The target is a bacterial acyl carrier protein, a small acidic protein that carries growing fatty acid chains. Its site was largely helical, with a hydrophobic patch bordered by carboxylates.

Target sequence: MSSIEKRVKEIVAEQLGVDEAQVTNDASFMDDLGADSLDTVELVMALEEEFDIEISDEDAEKIQNVQDAIDYITEHT

Starting antibody Fv: VH: QVQLVQSGAEVKKPGSSVKVSCKASGYTFSRYPMHWVRQAPGQGLEWIGYIVLRLDRIEYNQKFKDKATITADESTNTAYMELSSLRSEDTAVYYCARAFRGFNYWGQGTLVTVSS VL: DIQMTQSPSTLSASVGDRVTITCSASSSVKHVHWYQQKPGKAPKLLIYTTSKLQSGVPARFSGSGSGTEFTLTISSLQPDDFATYYCHQGSSTTFTFGQGTKVEVK

Co-folded model of the target and the binder:
Amino acid sequence: MSSIEKRVKEIVAEQLGVDEAQVTNDASFMDDLGADSLDTVELVMALEEEFDIEISDEDAEKIQNVQDAIDYITEHT
Amino acid sequence: QVQLVQSGAEVKKPGSSVKVSCKASGYTFSRYPMHWVRQAPGQGLEWIGYIVLRLDRIEYNQKFKDKATITADESTNTAYMELSSLRSEDTAVYYCARAFRGFNYWGQGTLVTVSS
Amino acid sequence: DIQMTQSPSTLSASVGDRVTITCSASSSVKHVHWYQQKPGKAPKLLIYTTSKLQSGVPARFSGSGSGTEFTLTISSLQPDDFATYYCHQGSSTTFTFGQGTKVEVK
């Protein structure tokens, strides 16, 4: 597991209040992990802070599952 | 550094309205939810609602949906809360608070006193 | 709405005491946040996401719990810790605070 993948999963588990074991790469934030739209905004903010990046609103809309977040962070760091 | 500065104390008569402002600085205003919380004298904290411009979304505690109107002006980084049809029970300190991992920054509070 | 009930409502303690405040939810919640408030001041975040210490908060504060039962612990009470403490749960549609616990000088 990459250091980015591990750290993204830790952040997702923390922000959504779920066990890290539930945070599989294909897990949908809303459908599988119980996030609502405010939760997803706060998750994006946590990722921006952790990785010192800025995610546009357009790009944030495309980040819907754990793999999407990993891929985005990997490409932009 | 994040700072939330609220408008000053207000004394109002029953039946009137008041608009409280909360000017934010030190962060990207549109990206973080802004909440409003009240505290009546000697009482606990009561959540009113929030606005987040990034989602174009406003939500209210059901108790306050007919009392409070939350707005924001991104050009001035200012959130507003208007209270209508004021009653003596609305006497309280009103806080704005930025949310990210809890309510991590709070305004200094605005006392609204409703008396005849 | 999820009700948050704190216990005790008032607690008398001395400097050096171990203080434990509990917060019970009417149904399961993801996590809680804890705040300290002194008279005339805005609340201050102490613990976020049940157990994470906010920056600048002394290590004597800790949080734990899950489901419906959560605790805030002050391992050795200091003079600066006499205050009122609130627990808080929140989602996009419901944000509720406990009624508060006043920690006062014995």

Numbering runs sequentially along each chain. The target's Leu38, Val41 and Met45 formed the patch, with Glu48, Glu49 and Asp57 facing the heavy chain and Glu14, Asp36 and Asp39 facing the light chain. All structures and binding outcomes here were computed, not measured.

## Mutant 1

Heavy-chain p.Arg54Met/p.Arg57Leu with light-chain p.His31Ser/p.Ser92His made predicted binding much weaker than in the starting design, which remained the template (the best design so far). Heavy-chain Arg54 had formed salt bridges with target Glu48 and Asp57, whereas methionine only rested against Val41 and Asp57. Heavy-chain Leu57 also lost arginine's hydrogen bond to target Ser37. Removing two positive charges from an acidic interface probably contributed.

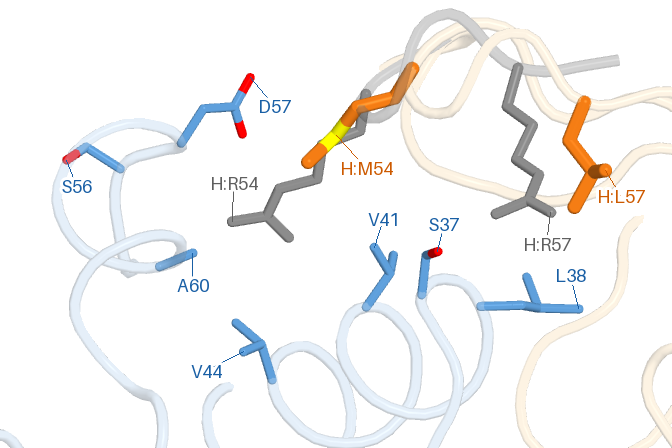
Heavy-chain p.Arg54Met/p.Arg57Leu near target Ser37, Val41 and Asp57, with old side chains gray, new ones orange and target residues blue. Dashes in these pictures mark polar contacts in a single prediction; a bond that most other predictions lack is treated as absent in the text.

## Mutant 2

The predicted effect of heavy-chain p.Arg31Lys/p.Arg54Ile was negative. Lysine preserved position 31's salt bridge to target Glu48, but isoleucine traded position 54's salt bridges for packing against target Val41 and Asp57. That lost charge pairing seemed the likelier cause, although neither replacement was tested alone.

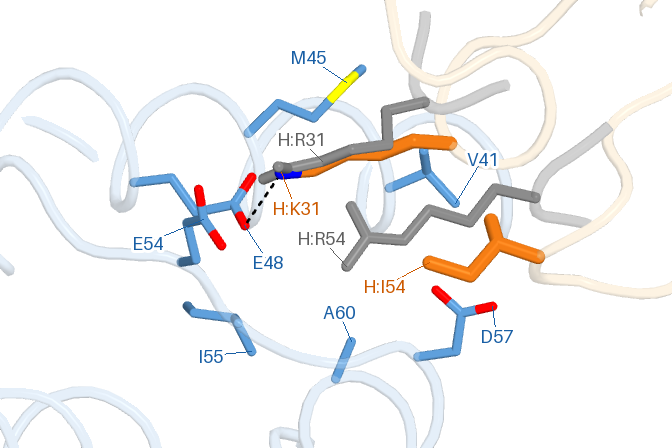
Heavy-chain p.Arg31Lys/p.Arg54Ile with target Val41, Glu48 and Asp57.

## Mutant 3

Heavy-chain p.Val52Leu/p.Ala99Ser and light-chain p.His31Val/p.Lys52Arg gave a predicted gain, and all four entered the template. Light-chain Lys52 had simply leaned on target Glu14; arginine added a salt bridge, despite lying near target Arg7, and light-chain Thr49 gained a hydrogen bond to the same glutamate. The other replaced residues made little contact. Better engagement of Glu14 may have helped, but the credit belonged to the set.

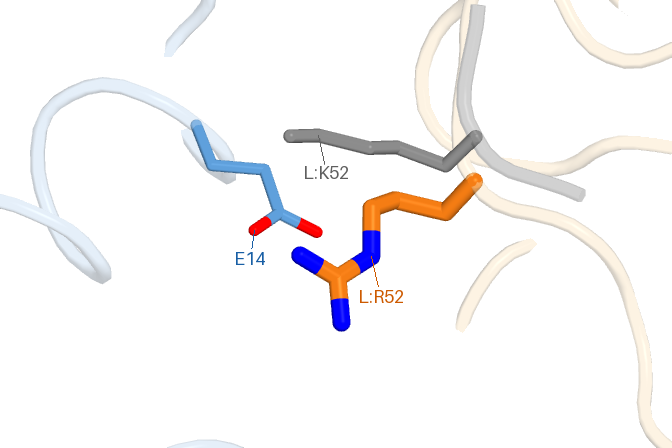
Light-chain p.Lys52Arg beside target Glu14.

## Mutant 4

With heavy-chain p.Arg31Lys/p.Tyr50Ile, predicted binding was weaker than the new template's. Lysine again paired with target Glu48, while isoleucine only grazed target Leu38, against which tyrosine had packed. Light-chain Thr49 lost its hydrogen bond to target Glu14. Having appeared in two predicted losses, lysine could not be assumed equivalent to arginine here.

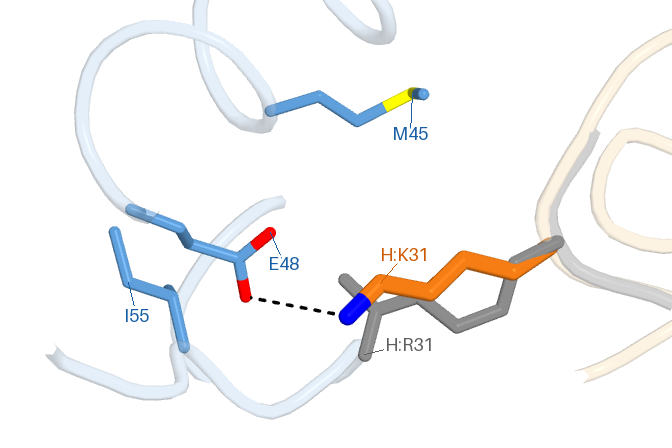
Heavy-chain p.Arg31Lys near target Met45, Glu48 and Ile55.

## Mutant 5

A large predicted loss followed heavy-chain p.Pro33Ala with light-chain p.Arg52Lys. The antibody shifted: alanine's backbone bonded to target Glu42, and lysine reached target Gln22 instead of Glu14. The salt bridge between light-chain Lys30 and target Asp39 also disappeared. Proline restricts backbone motion, so it may have held its loop in a shape suited to the template's pose.

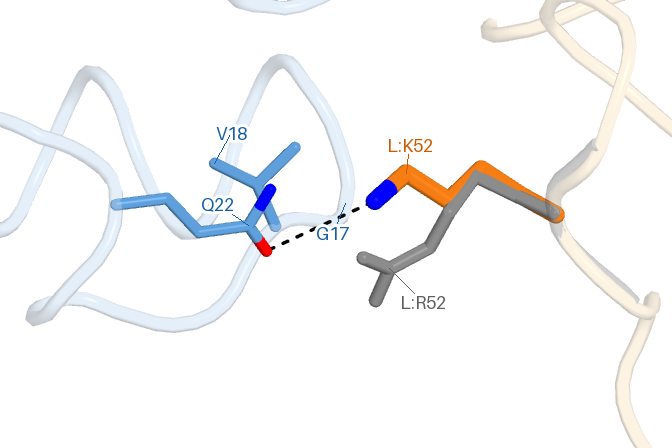
Light-chain p.Arg52Lys near target Gly17, Val18 and Gln22, with the old binder laid onto the new pose.

## Mutant 6

Heavy-chain p.Tyr32His/p.Leu55Ile had a strongly negative predicted effect. Histidine still lay against target Met45, and isoleucine against target Val41. Light-chain Thr49 lost its bond to target Glu14, while heavy-chain Leu52 gained contact with Val41. These modest changes did not explain the size of the loss.

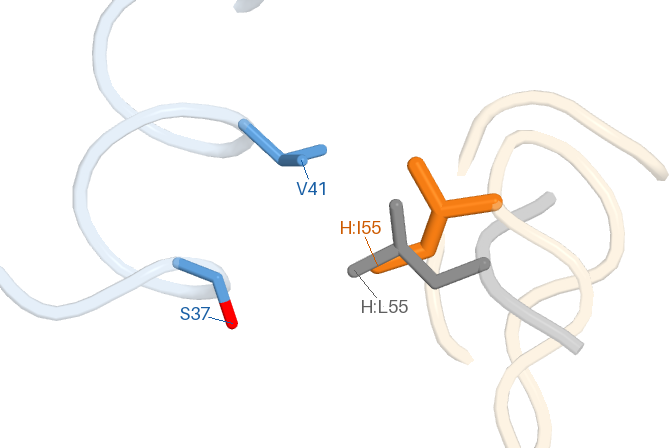
Heavy-chain p.Leu55Ile beside target Ser37 and Val41.

## Mutant 7

Combining heavy-chain p.Leu52Ser/p.Arg54His/p.Arg57Tyr with light-chain p.Ser92Leu left predicted binding far weaker. The antibody adopted a different pose, with heavy-chain Ser52 and His54 both bonding to target Glu42. Gone were the arginines' links to target Asp57 and Ser37, and light-chain Ser92's hydrogen bonds to target Asp36. Together, those polar contacts may have helped orient the template.

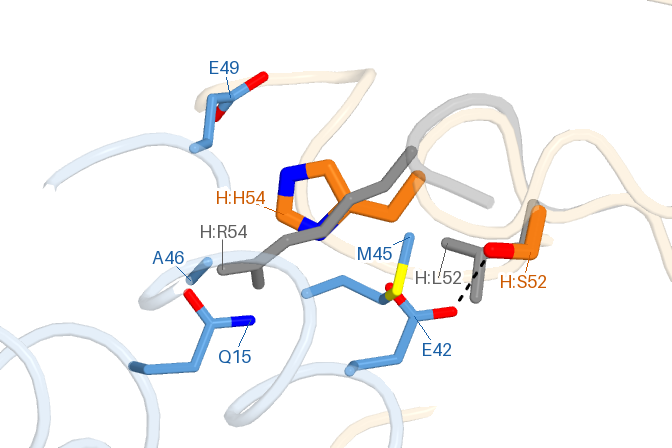
Heavy-chain p.Leu52Ser/p.Arg54His near target Glu42, Met45 and Ala46, with the old binder superposed on the new pose.

## Mutant 8

Heavy-chain p.Phe100Leu plus light-chain p.Lys30Arg/p.Arg52Gly/p.Ser92Lys produced a large predicted loss. Light-chain Arg30 kept the salt bridge to target Asp39, but glycine could not pair with Glu14, and lysine lacked serine's hydrogen bonds to Asp36. Heavy-chain Leu100 still covered target Met45, although neighbouring heavy-chain Arg101 lost its bridge to target Glu49. The scattered polar losses plausibly added up.

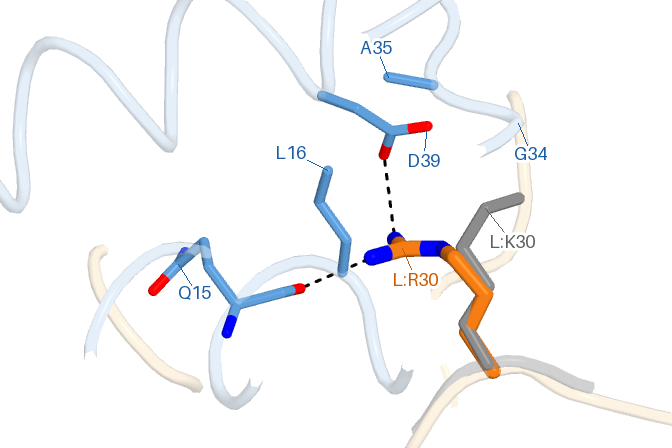
Light-chain p.Lys30Arg with target Leu16, Gly34 and Asp39.

## Mutant 9

Heavy-chain p.Arg57Met with light-chain p.Arg52Lys left predicted binding essentially unchanged, and the template was kept. Methionine gave up the hydrogen bond to target Ser37, while lysine maintained the salt bridge to target Glu14. This suggested that the Ser37 bond was dispensable, and pointed toward the proline replacement as the trouble in mutant 5.

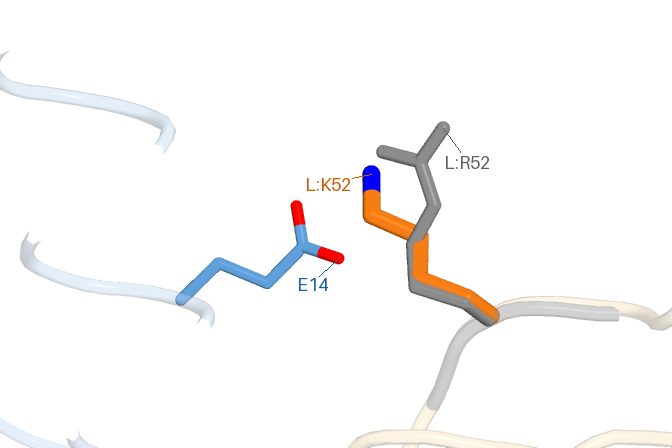
Light-chain p.Arg52Lys beside target Glu14.

## Mutant 10

For heavy-chain p.Arg31Met/p.Leu52Met/p.Arg57Pro/p.Arg101Asn, the predicted effect was strongly negative. Heavy-chain Met31 could not form arginine's salt bridge to target Glu48. Heavy-chain Asn101 still bonded to target Gln15 but lost the links to Glu42 and Glu49. Stripping three arginines probably spoiled the charge match, and proline may also have strained the backbone.

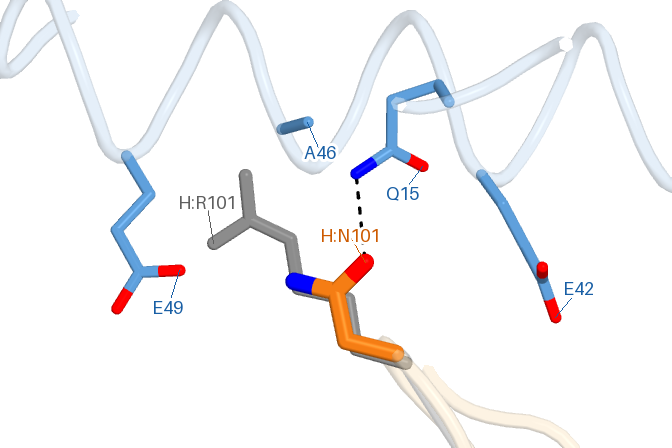
Heavy-chain p.Arg101Asn among target Gln15, Glu42 and Glu49.

## Mutant 11

Heavy-chain p.Phe100Tyr and light-chain p.Ser91Pro weakened predicted binding. Tyrosine stayed on target Met45 and Ala46 and added a hydrogen bond to Glu49, while proline settled against target Leu38 and Asp39. However, adjacent light-chain Ser92 lost its side-chain hydrogen bond and packing with target Asp36, perhaps because proline reshaped the loop.

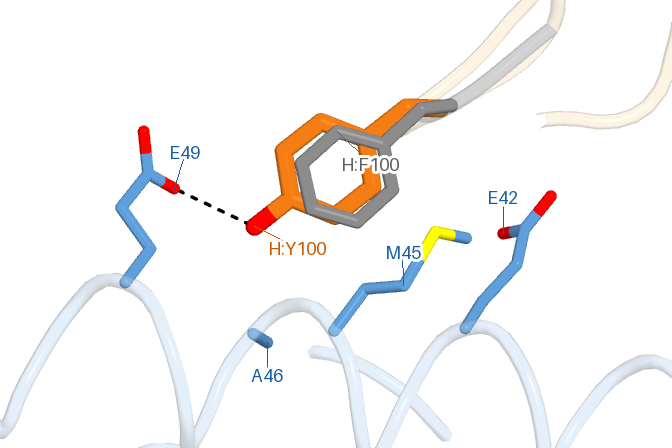
Heavy-chain p.Phe100Tyr with target Met45, Ala46 and Glu49.

## Mutant 12

Heavy-chain p.Tyr50His/p.Leu55Ile strengthened predicted binding, and both replacements joined the template. Histidine touched target Leu38 less than tyrosine had, and isoleucine stayed on Val41. Heavy-chain Pro33 now nestled against target Leu38, Val41 and Met45, so the smaller ring may have let the patch sit closer. Because mutant 6 shared the isoleucine, its loss more likely involved heavy-chain p.Tyr32His.

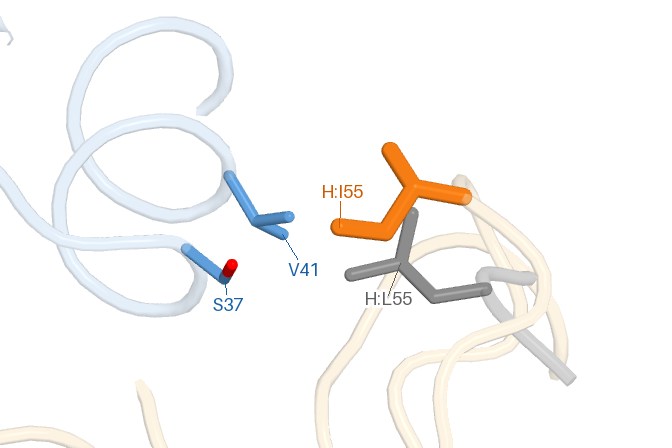
Heavy-chain p.Leu55Ile near target Ser37 and Val41.

## Mutant 13

The predicted effect of light-chain p.Arg52Asn/p.Ser92His was about neutral, and neither replacement was retained. Asparagine dropped the salt bridge to target Glu14, and histidine only brushed target Asp36, where serine had made hydrogen bonds. Either these bonds contributed little, or new packing between heavy-chain Leu52 and target Val41 compensated.

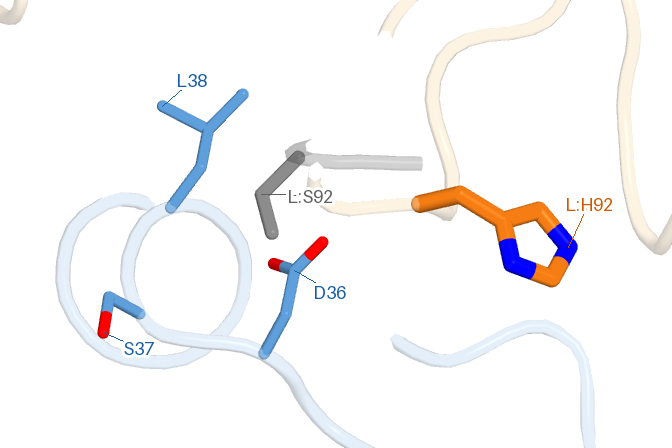
Light-chain p.Ser92His beside target Asp36, Ser37 and Leu38.

## Mutant 14

Heavy-chain p.Arg57Leu with light-chain p.Phe95Val brought a large predicted loss. Valine failed to reach target Leu38 as phenylalanine had, and heavy-chain His35 lost contact with it too. Leucine removed the hydrogen bond to target Ser37, but mutant 9 had tolerated that, making poorer enclosure of Leu38 the likelier explanation.

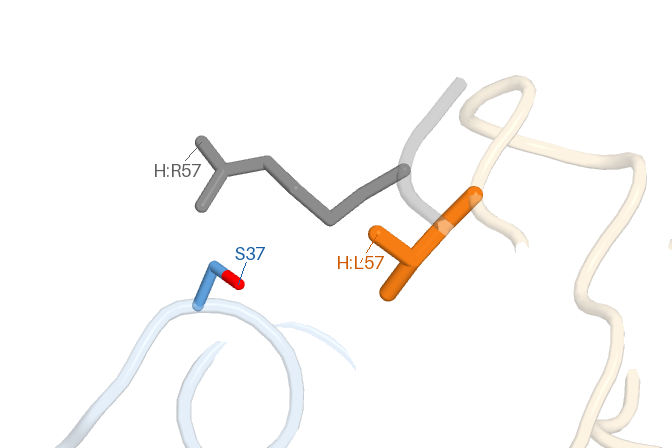
Heavy-chain p.Arg57Leu beside target Ser37.

## Mutant 15

After heavy-chain p.Glu59Tyr/p.Phe100Asn and light-chain p.Arg52Asn/p.Ser92Arg, predicted binding was much weaker. Heavy-chain Phe100 had spanned target Glu42, Met45, Ala46 and Glu49; the small, polar asparagine scarcely reached Met45. The pose shifted, light-chain Arg92 lay against target Gly34 rather than Asp36, and heavy-chain Arg101 lost its bonds to target Gln15 and Glu42. Given mutant 13's tolerance at both light-chain positions, the missing aromatic ring was the leading suspect.

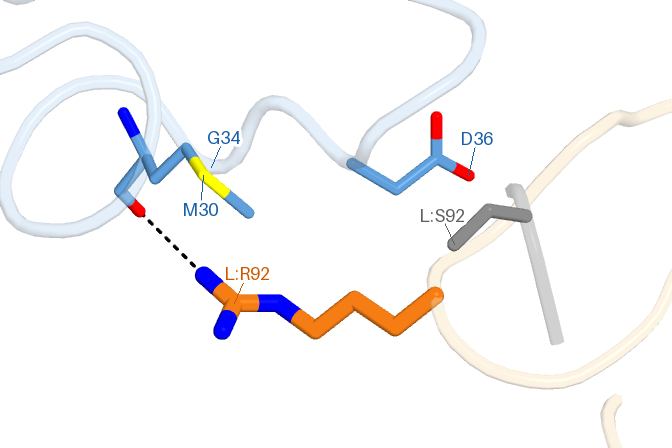
Light-chain p.Ser92Arg near target Met30, Gly34 and Asp36, with the old binder overlaid on the new pose.

## The design and its target

Mutant 12 was best overall, with predicted binding far stronger than at the start. It carried heavy-chain p.Tyr50His/p.Val52Leu/p.Leu55Ile/p.Ala99Ser and light-chain p.His31Val/p.Lys52Arg.

Final sequence: VH: QVQLVQSGAEVKKPGSSVKVSCKASGYTFSRYPMHWVRQAPGQGLEWIGHILLRIDRIEYNQKFKDKATITADESTNTAYMELSSLRSEDTAVYYCARSFRGFNYWGQGTLVTVSS VL: DIQMTQSPSTLSASVGDRVTITCSASSSVKVVHWYQQKPGKAPKLLIYTTSRLQSGVPARFSGSGSGTEFTLTISSLQPDDFATYYCHQGSSTTFTFGQGTKVEVK

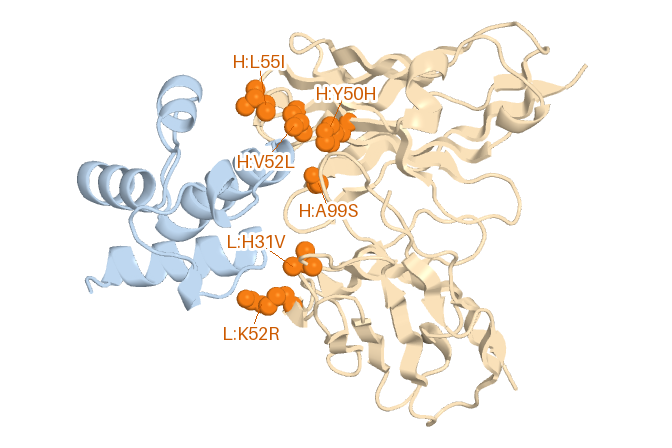
The final complex, with the target pale blue, the binder pale orange and side chains that differ from the start as orange spheres.

The predictions favored close hydrophobic packing surrounded by positive charge, although no replacement was tested alone. At the centre, heavy-chain Pro33 and an aliphatic residue at heavy-chain 55 fitted the patch. Heavy-chain Tyr32 and Phe100 supplied aromatic cover for target Met45, as light-chain Phe95 did for target Leu38. Around them, the predictions favored heavy-chain arginines at 31, 54 and 101 against target Glu48, Asp57 and Glu49, and a basic residue at light-chain 30 against target Asp39.

Heavy-chain 57 and light-chain 52 and 92 tolerated some variation. The changes to avoid, on these predictions, were removing heavy-chain Pro33, shrinking the aromatic residues at heavy-chain 32 and 100 or light-chain 95, and neutralizing the heavy-chain arginines that paired with the target's carboxylates.